Shaping an antibody to a bacterial DUF4911 protein

A phenylalanine stood out from a helix of our target, offering its ring to the antibody in a patch where hydrophobic and charged side chains lay close together. The target was a bacterial DUF4911 domain-containing protein, and the binder was an antibody Fv. Every structure and outcome here was a model's prediction, and none was tested at the bench.

The target sequence was: MKTTTEYYRINRREISFLRFIFEAYDGLAVISTVDAKQGIISVTTAPGCRQETETILKGLKDEIMIEKVDFLSPEGYELNL

The starting antibody was: VH: QVQLVQSGAEVKKPGSSVKVSCKASGGSSGRLLISWVRQAPGQGLEWMGWILISLSAANYAQKFQGRVIITADESSNTAYMELNSLKSEDTAVYYCAKIQHDPDEENPDNYFFTLYIWGQGTMVTVSS VL: DIVLTQTPLSLPVSLGDQASISCRSSQSLVDSYGNPNLHWYLQKPGQSPKLLIYKVSNRDSGVPDRFSGSGSGTDFTLKISRVEAEDLGVYFCSQVNRNGESTFGAGTKLELK

Computed backbone of the complex, before any changes:
Amino acid sequence: MKTTTEYYRINRREISFLRFIFEAYDGLAVISTVDAKQGIISVTTAPGCRQETETILKGLKDEIMIEKVDFLSPEGYELNL
Amino acid sequence: QVQLVQSGAEVKKPGSSVKVSCKASGGSSGRLLISWVRQAPGQGLEWMGWILISLSAANYAQKFQGRVIITADESSNTAYMELNSLKSEDTAVYYCAKIQHDPDEENPDNYFFTLYIWGQGTMVTVSS
Amino acid sequence: DIVLTQTPLSLPVSLGDQASISCRSSQSLVDSYGNPNLHWYLQKPGQSPKLLIYKVSNRDSGVPDRFSGSGSGTDFTLKISRVEAEDLGVYFCSQVNRNGESTFGAGTKLELK
């Protein structure tokens, strides 16, 4: 079974809250900080749980700016359009 | 500037249920992570659970698991706490409080929580 | 499971006295970043609790400097240098863990002799 990893830009001040929320959904996903200065995080979702993770993120988008990004290189990020 | 306003006092018979409301209003409310805490007469504070209103995601204290239901109505920024199978020991003031998350500016994974804004409390009296 | 033990449970004072309240935790309250996450609240008669001190020693906005907190690890103290009438009430120590779960001490009633 395979985990999935996706990358997001958020306000860096919201990283720990997002971590708190996903940790409350025991076993769903792990939040890792990729670039603290630019507010880039990774979300690694348990096998078969990607839809649940996306639902949580959509529910939070009215409160937290969350933009999916493509991780193309260590120096740059690109919005997922 | 957020204010939490709770529903009024209730008198209940043993075996019944009570549902207390907590409406958030005013200011920049932001995310509404609401904790429920009760205080029996002359006693300390006892945490019951929390809810994030936007997700209707709730977490319960083990002591109350199975007897308490915490729900939310996002359109009205209102949280509800329902306690079932009431006993005289459930006589208490029930508070809602907003959990304040304060992140560290230098370390994005560092933070602390406090119960910063409290509702006025709802007295629930369970008597025969 | 964290238990917070406050002493004394009742603290009679005269106005102008110094007051000292102890809170002991069954486990260290220091997080993985070295921050001690112990807070103090005051509940005045007929009112909701109000935050006084966060993270051991930091006064909340508007809290007079006669209130001070100290301690480390498992042992914490709240001090009031000169008790005023508005300080009477019940003081609680508290912590909130990573799951958003709150624990409270039993409270210390600060009251006039």
């Amino acid at each position: 079974m395979k985990t999935t990893t996706e990358y997001y830009r958020i306000n860096r001040r919201e990283i720990s809250f997002l971590r708190f929320i996903f940790e409350a959904y025991d076993g769903l996903a792990v939040i890792s900080t990729v670039d603290a200065k630019q507010g880039i995080i990774s979300v690694t979702t348990a096998p078969g749980c990607r839809q649940e993770t996306e639902t949580i993120l959509k529910g939070l988008k009215d409160e937290i700016m969350i933009e999916k990004v493509d991780f193309l290189s260590p120096e740059g990020y690109e919005l997922n359009l | 500037q957020v204010q939490l306003v709770q529903s009024g006092a209730e008198v209940k018979k043993p075996g019944s249920s009570v549902k207390v409301s907590c409406k958030a209003s005013g200011g920049s409310s932001g995310r509404l992570l609401i904790s429920w805490v009760r205080q029996a007469p002359g006693q300390g504070l006892e945490w019951m659970g929390w809810i994030l209103i936007s997700l209707s995601a709730a977490n319960y204290a083990q002591k109350f698991q199975g007897r308490v239901i915490i729900t939310a109505d996002e359109s009205s920024n209102t949280a509800y706490m329902e306690l079932n199978s009431l006993k005289s020991e459930d006589t208490a003031v029930y508070y809602c409080a907003k959990i304040q998350h304060d992140p560290d500016e230098e370390n994005p994974d560092n933070y602390f929580f406090t119960l910063y804004i409290w509702g006025q409390g709802t007295m629930v009296t369970v008597s025969s | 499971d964290i238990v917070l033990t406050q002493t004394p449970l009742s603290l009679p004072v005269s106005l102008g006295d110094q007051a000292s309240i102890s809170c002991r935790s069954s486990q260290s309250l220091v997080d993985s970043y070295g921050n001690p996450n112990l807070h103090w609240y005051l509940q005045k008669p007929g009112q909701s609790p109000k935050l006084l001190i966060y993270k051991v020693s930091n006064r909340d906005s508007g809290v007079p400097d006669r209130f001070s907190g100290s301690g480390s690890g498992t042992d914490f103290t709240l001090k009031i240098s000169r008790v005023e009438a508005e300080d009477l009430g019940v003081y609680f120590c508290s912590q909130v863990n990573r799951n958003g779960e709150s624990t409270f001490g039993a409270g210390t009633k600060l009251e006039l002799k």

Residues were numbered sequentially along each chain, without an antibody numbering scheme. I have marked the antibody's residues VH or VL, and unmarked ones are the target's.

That phenylalanine was Phe20, and VH Leu33, VH Trp50 and VH Phe113 gathered around it. CDR-H2 covered Phe17, Ile21, Ala24 and Tyr25 and reached a second helix at Gly59, Leu60 and Glu63. CDR-H1 met Glu14, while the long CDR-H3 ran past Arg12, Arg13, Ser16 and Arg19. This design was our first lead, and each round was built on the current lead and compared with it.

We began with VH P103L, at a CDR-H3 proline that rested against Arg13. The variant's predicted binding fell short of the current lead's, so it was set aside. Leucine still lay against Arg13, and the contacts did not explain the loss. Perhaps proline's restricted backbone had helped to shape the loop.

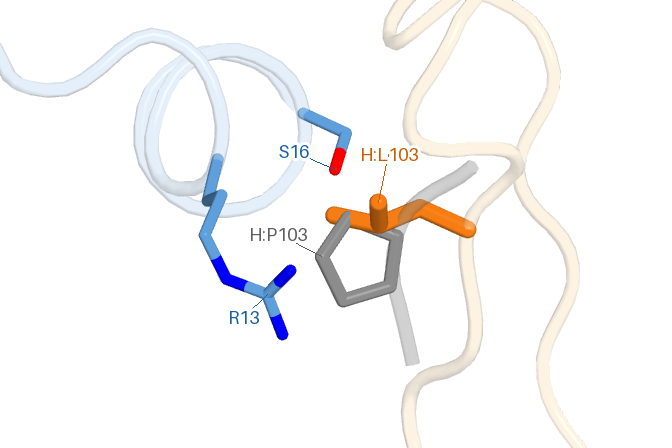
VH P103L beside target Arg13 and Ser16, with the old side chain in gray, the new one in orange and target residues in blue. The close-ups each come from a single predicted structure, whose polar contacts are dashed; some don't hold up in repeat predictions, and the text doesn't count them.

Round two combined VH R31I and VH P108N. The arginine, in CDR-H1, formed a salt bridge with Glu14 and leaned on Phe17, while the proline, in CDR-H3, sat against Ile15 and Ala36. Introducing the pair sharply lowered the predicted affinity, and the lead stood. The variant could not be placed reliably on the target, so its contacts were unknown. Losing a charge pair and putting a polar amide on a hydrophobic patch were both plausible costs, but neither could be singled out.

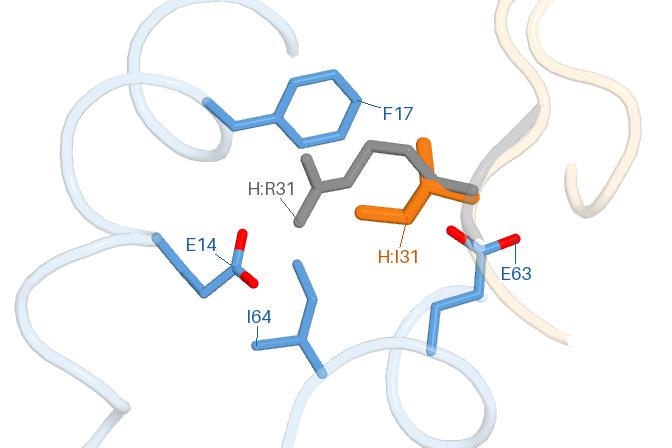
VH R31I, with the variant laid onto the earlier design's pose, near target Glu14, Phe17, Glu63 and Ile64.

Round three tried VH R31N alone, replacing the same arginine beside Glu14 and Phe17. In this variant, modelled recognition of the target was about equal to that of the current lead, which we kept. Asparagine touched Phe17 and Glu63 but made no salt bridge. VH Trp50 also left Ala24, and VH Ser54 lost its hydrogen bond to Glu63. The bridge to Glu14 therefore seemed dispensable, at least with asparagine here.

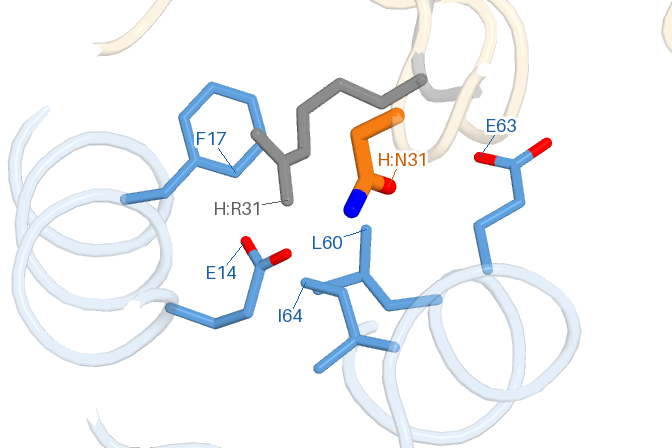
VH R31N among target Glu14, Phe17, Leu60, Glu63 and Ile64.

Next came VH F113W, at the CDR-H3 ring that met Phe20. In computed binding, the variant underperformed the current lead and was dropped. Tryptophan reached Phe17 as well as Phe20, and VH Pro108 picked up Arg12, but VH Asp109 lost its hydrogen bond to Thr33. The larger ring may have gained its extra contact by shifting the rest of the loop.

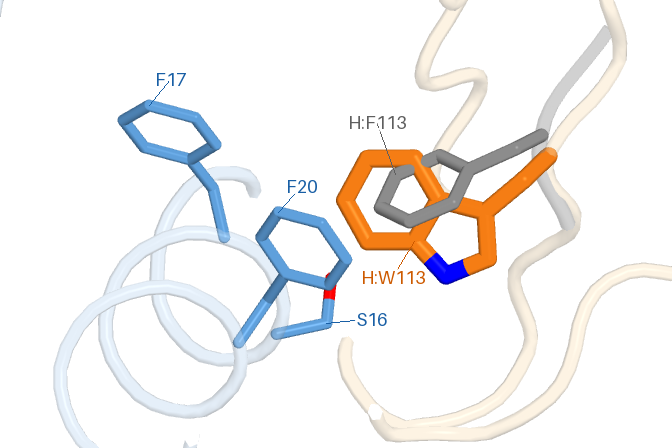
VH F113W with target Ser16, Phe17 and Phe20.

Round five made VH F113H, at that same neighbor of Phe20. Introducing histidine raised the predicted affinity, and the variant became the current lead. Histidine kept the contact with Phe20. Around it, VH His101 reached Phe20, VH Leu33 reached Phe17, and the backbone of VH Ala57 hydrogen-bonded to Tyr25. In exchange, VH Pro103 slipped off Arg13, and VH Glu105 lost its bonds to Arg12 and Arg13. Taken with tryptophan, this suggested that a smaller ring let the neighboring residues settle better against the helix.

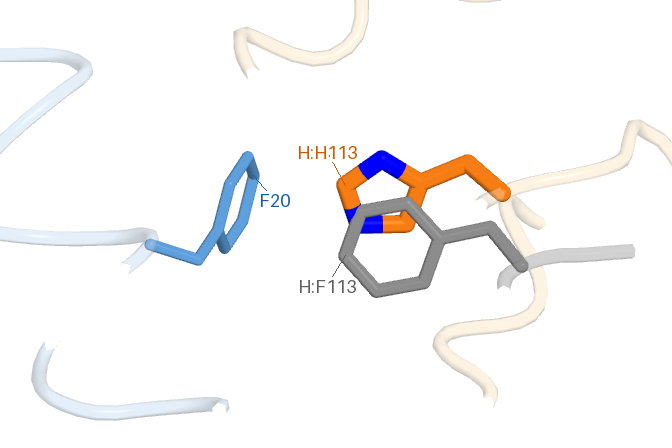
VH F113H next to target Phe20.

Round six paired VH R31K with VH E105D. The arginine still engaged Glu14 and Phe17, whereas the CDR-H3 glutamate now only grazed Arg12. Predicted recognition improved over the current lead, and both substitutions were carried forward. Lysine preserved the Glu14 salt bridge and the Phe17 contact and added a backbone hydrogen bond to Glu63, while aspartate formed a salt bridge with Arg13. VH Leu55 gained Tyr25, and VH His101 lost Phe20. The same charges on shorter side chains may have fitted better, though the credit belonged to the pair.

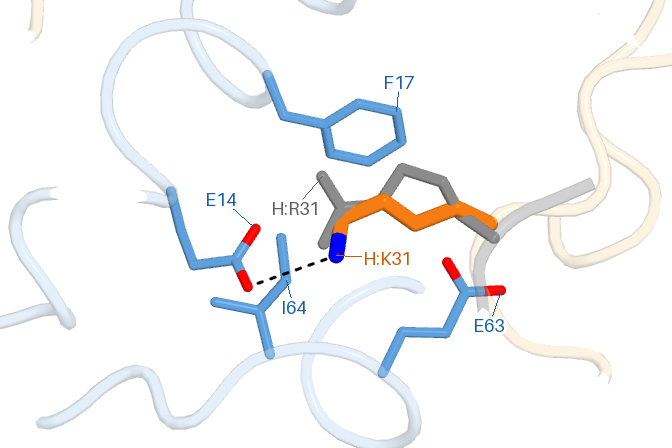
VH R31K near target Glu14, Phe17, Glu63 and Ile64.

Round seven brought VH S54K and VH P108V. The CDR-H2 serine hydrogen-bonded to Glu63, and the proline touched Ile15 and shared a main-chain hydrogen bond with Ser16. The variant's modelled binding paralleled that of the current lead, which stayed. Lysine lay against Gly59 and formed a salt bridge with Asp62. Valine kept the bond to Ser16 and contacted Arg12, Ile15 and Ala36, so a compact hydrophobic residue could apparently stand in for proline, at least in this pairing.

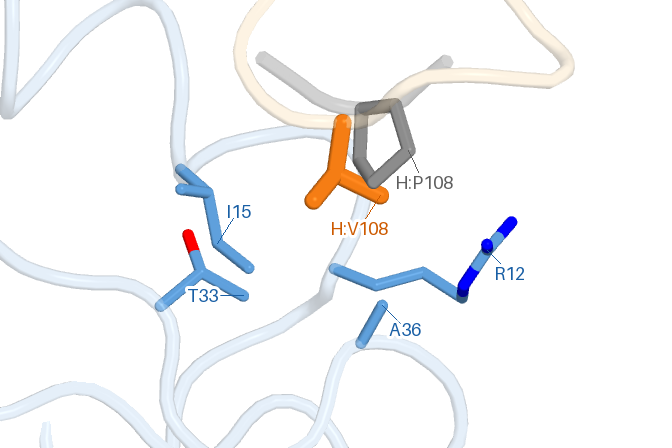
VH P108V with target Arg12, Ile15, Thr33 and Ala36.

In round eight, VH Y111G replaced a CDR-H3 tyrosine that lay across Ser16 and Phe20. Introducing glycine lowered the computed affinity, and it was not kept. It scarcely reached Ser16, and VH Asp109 no longer nestled against Arg19. The ring had probably both covered the helix and supported the nearby loop.

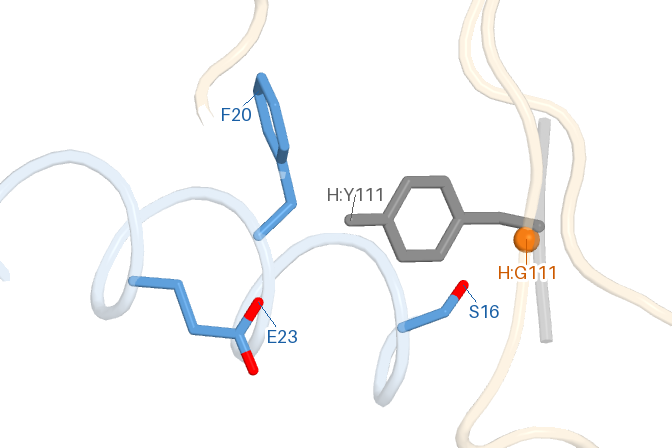
VH Y111G beside target Ser16, Phe20 and Glu23.

Round nine exchanged acids in CDR-H3 with VH E106D and VH D109E. The glutamate only brushed Arg12, while the aspartate lay against Arg19, formed a salt bridge with it and hydrogen-bonded to Thr33. Predicted recognition was about equal to the current lead's, and neither substitution was adopted. VH Asp106 made no lasting contact. VH Glu109 kept the aspartate's interactions and added packing against Thr33 and a hydrogen bond to its backbone. Either length of acid seemed able to serve Arg19.

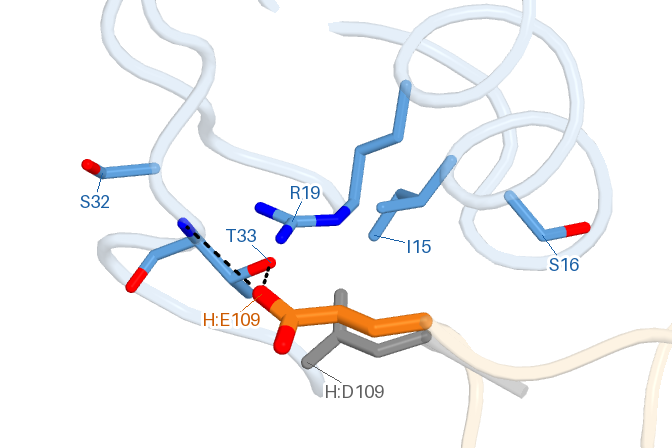
VH D109E among target Ile15, Ser16, Arg19, Ser32 and Thr33.

Round ten, VH Y111F, took the hydroxyl off the ring over Ser16 and Phe20. The variant's predicted binding matched the current lead's, so tyrosine stayed. Phenylalanine covered the same residues, while VH Ser54 drew against Glu63 and VH Leu55 left Tyr25. Set beside the glycine result, this pointed to the ring as the useful part of tyrosine.

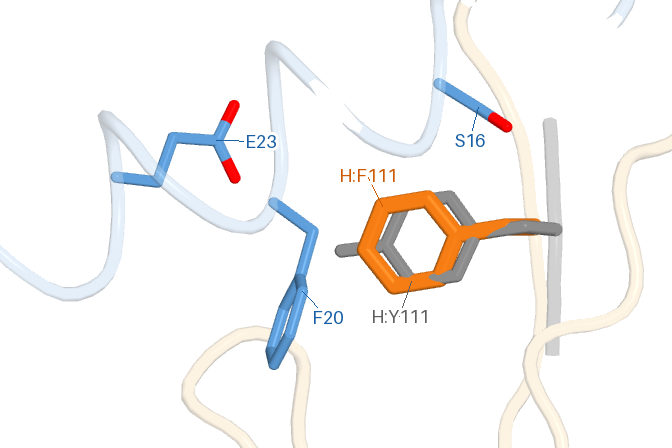
VH Y111F beside target Ser16, Phe20 and Glu23.

Round eleven changed both chains, with VH L55V and VL R98K. The CDR-H2 leucine touched Tyr25, Ile56 and Gly59. The CDR-L3 arginine formed a salt bridge with Glu23 but also sat near the like charge of Arg19. Introducing the pair left the expected affinity about where it was, and the lead was unchanged. Valine met Gly59 and Leu60, VH Ser54 moved against Glu63, and lysine merely skimmed Phe20. Giving up an attraction and a repulsion together may have evened out.

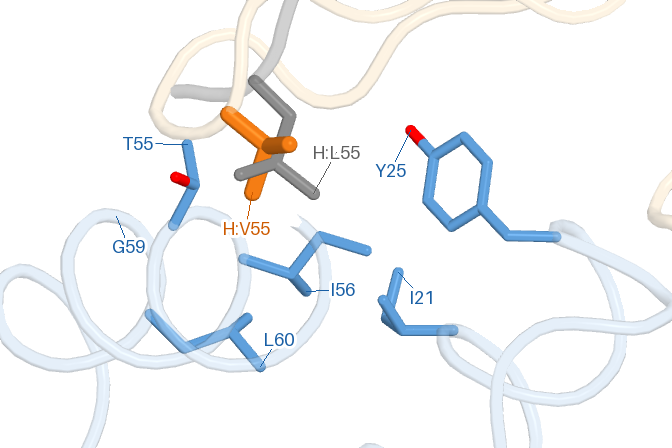
VH L55V with target Ile21, Tyr25, Ile56, Gly59 and Leu60.

Round twelve tried VH Y111R, again at the tyrosine covering Ser16 and Phe20. In this variant, modelled recognition was far poorer than in the current lead, and it was discarded. Arginine found a salt bridge with Glu23, but it also pressed its positive charge against Arg19, and VH Asp109 lost its packing there. Repulsion, added to the missing ring, could explain why it cost more than glycine had.

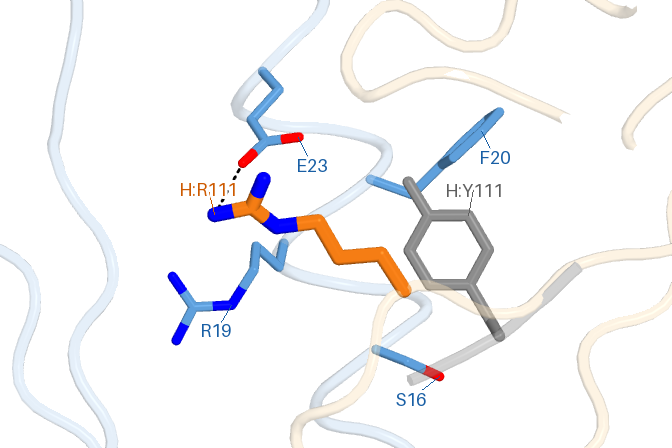
VH Y111R near target Ser16, Arg19, Phe20 and Glu23.

Round thirteen combined VH H101Y and VH D109R in CDR-H3. The histidine sat against Ser16 and Phe17, hydrogen-bonding to the serine and to the Phe17 backbone, and the aspartate held Arg19 and Thr33. The variant's computed binding fell far below that of the current lead, which remained. Tyrosine kept only the Phe17 contact, and arginine simply rested on Thr33. VH Trp50 gained Ile21 and VH Pro103 regained Arg13, but VH Leu55 left Tyr25 and VH Pro108 lost its main-chain bond to Ser16. A broken polar network was the likely cause, though the blame could not be divided.

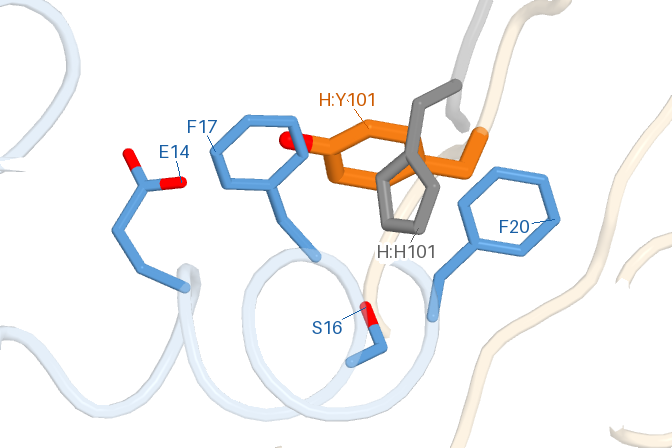
VH H101Y among target Glu14, Ser16, Phe17 and Phe20.

In round fourteen, VH D105M replaced the aspartate that paired with Arg13. Introducing methionine kept the predicted affinity about level, and the lead held. The new side chain made only glancing contact with Arg12 and Arg13. The salt bridge thus appeared to be worth little, as often happens where water competes for the charges.

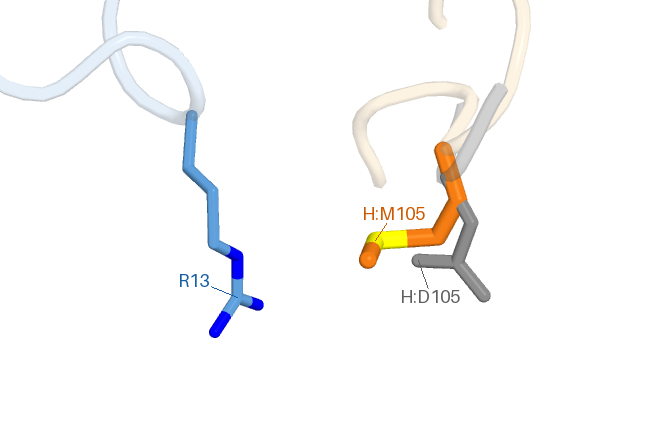
VH D105M next to target Arg13.

Round fifteen made VH A57L, at a CDR-H2 alanine that touched Tyr25. Computed recognition improved over the current lead, and this variant took its place. Leucine spanned Ile21, Ala24 and Tyr25, although VH Leu55 gave up Tyr25 and VH Leu33 gave up Phe17. VH Glu74 also no longer sat near the like charge of Asp62. Most likely, leucine buried hydrophobic surface that alanine had been too short to reach.

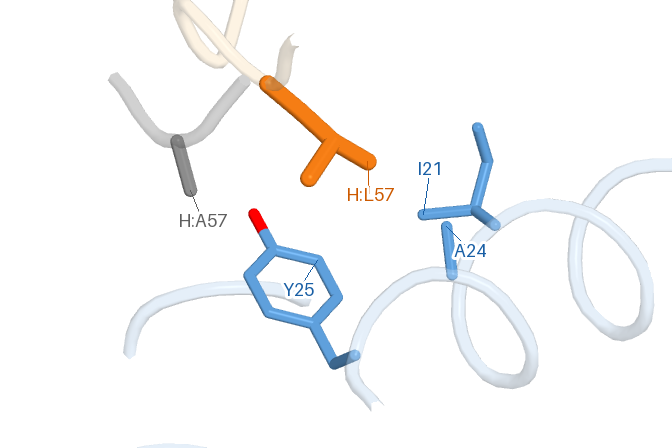
VH A57L with target Ile21, Ala24 and Tyr25.

Round sixteen joined VH P103A and VH Y111V. The proline rested on Arg13, and the tyrosine on Ser16 and Phe20. In predicted binding, the variant underperformed the current lead by a wide margin and was dropped. Alanine left Arg13 and hardly met Ser16, valine reached Ser16 but not Phe20, and the main-chain bond between VH Pro108 and Ser16 disappeared. Earlier rounds had shown both positions to be sensitive, so both substitutions may have contributed.

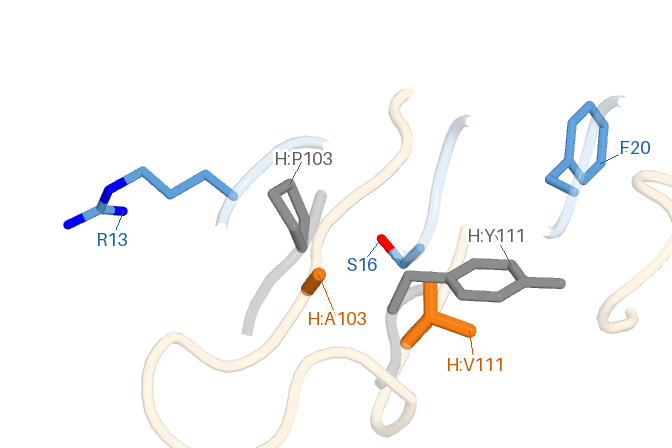
VH Y111V and VH P103A near target Arg13, Ser16 and Phe20.

Round seventeen tried VH N110G, at a CDR-H3 asparagine in faint contact with Ser16. Introducing glycine left the modelled affinity much the same, and we stayed with the lead. The contact remained faint, and VH Asp105 lost a backbone hydrogen bond to Arg12. The asparagine side chain seemed to contribute little.

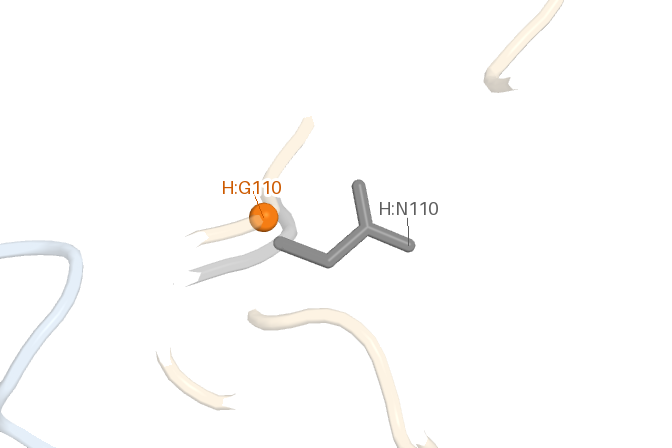
VH N110G, with no target residue close enough to be drawn.

Round eighteen made VH D105N, where the aspartate had that backbone bond to Arg12 and a salt bridge with Arg13. Predicted recognition was about equal to that of the current lead, so aspartate stayed. Asparagine kept the backbone bond and met Arg13 with a hydrogen bond. Like methionine, it suggested that the charge here was optional.

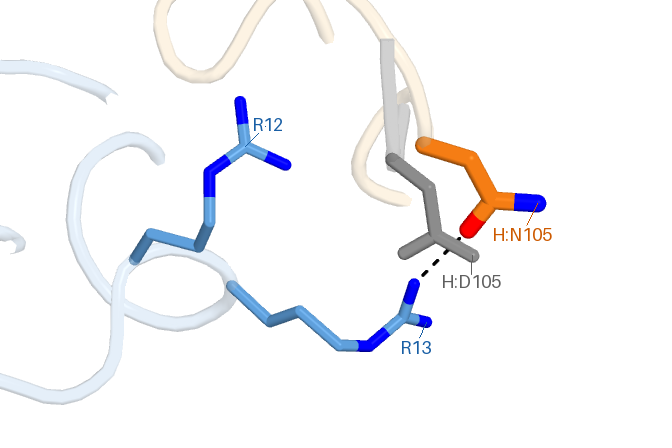
VH D105N beside target Arg12 and Arg13.

The best design overall was therefore the lead from round fifteen, carrying VH R31K, VH A57L, VH E105D and VH F113H. Its predicted binding was far better than the starting antibody's, and its interface was modelled with confidence.

Its sequence was: VH: QVQLVQSGAEVKKPGSSVKVSCKASGGSSGKLLISWVRQAPGQGLEWMGWILISLSLANYAQKFQGRVIITADESSNTAYMELNSLKSEDTAVYYCAKIQHDPDDENPDNYFHTLYIWGQGTMVTVSS VL: DIVLTQTPLSLPVSLGDQASISCRSSQSLVDSYGNPNLHWYLQKPGQSPKLLIYKVSNRDSGVPDRFSGSGSGTDFTLKISRVEAEDLGVYFCSQVNRNGESTFGAGTKLELK

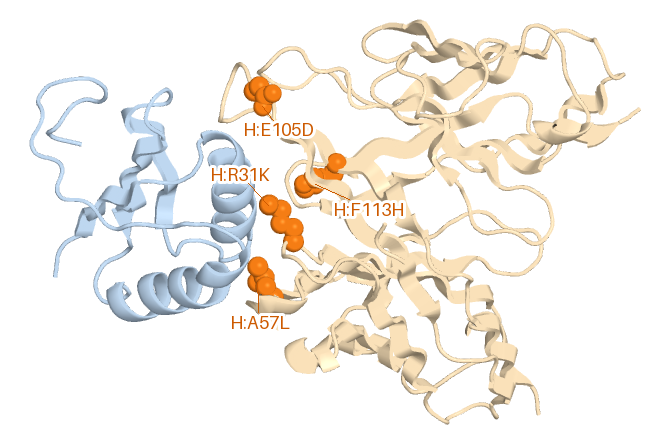
The whole final complex, with the target in pale blue, the antibody in pale orange and the side chains that differ from the start as orange spheres.

So what did this target want? The predictions favored an interface carried almost entirely by VH, with hydrophobic cover over Phe17, Phe20, Ile21, Ala24 and Tyr25. VH Leu33, VH Trp50 and VH Leu52 supplied much of it, though they were never varied, and leucine at VH 57 extended it. Beside Phe20, the predictions preferred histidine to the larger rings at VH 113, and an aromatic ring, tyrosine or phenylalanine, at VH 111.

Around that core, they favored proline at VH 103. On the less certain evidence of paired substitutions, they also favored histidine at VH 101 for Ser16 and Phe17, an acid at VH 109 for Arg19 and Thr33, a compact hydrophobic residue at VH 108, and lysine at VH 31 together with aspartate at VH 105. That aspartate could be replaced at little cost, and VH 54, 55, 106 and 110 and VL 98 also tolerated the substitutions tried.

The predictions argued against tryptophan at VH 113, against removing the ring at VH 111, against bringing new positive charge toward Arg19, and against disturbing the hydrogen bonds between CDR-H3 and Ser16. They rewarded a close fit over the helix's hydrophobic face more dependably than an added salt bridge.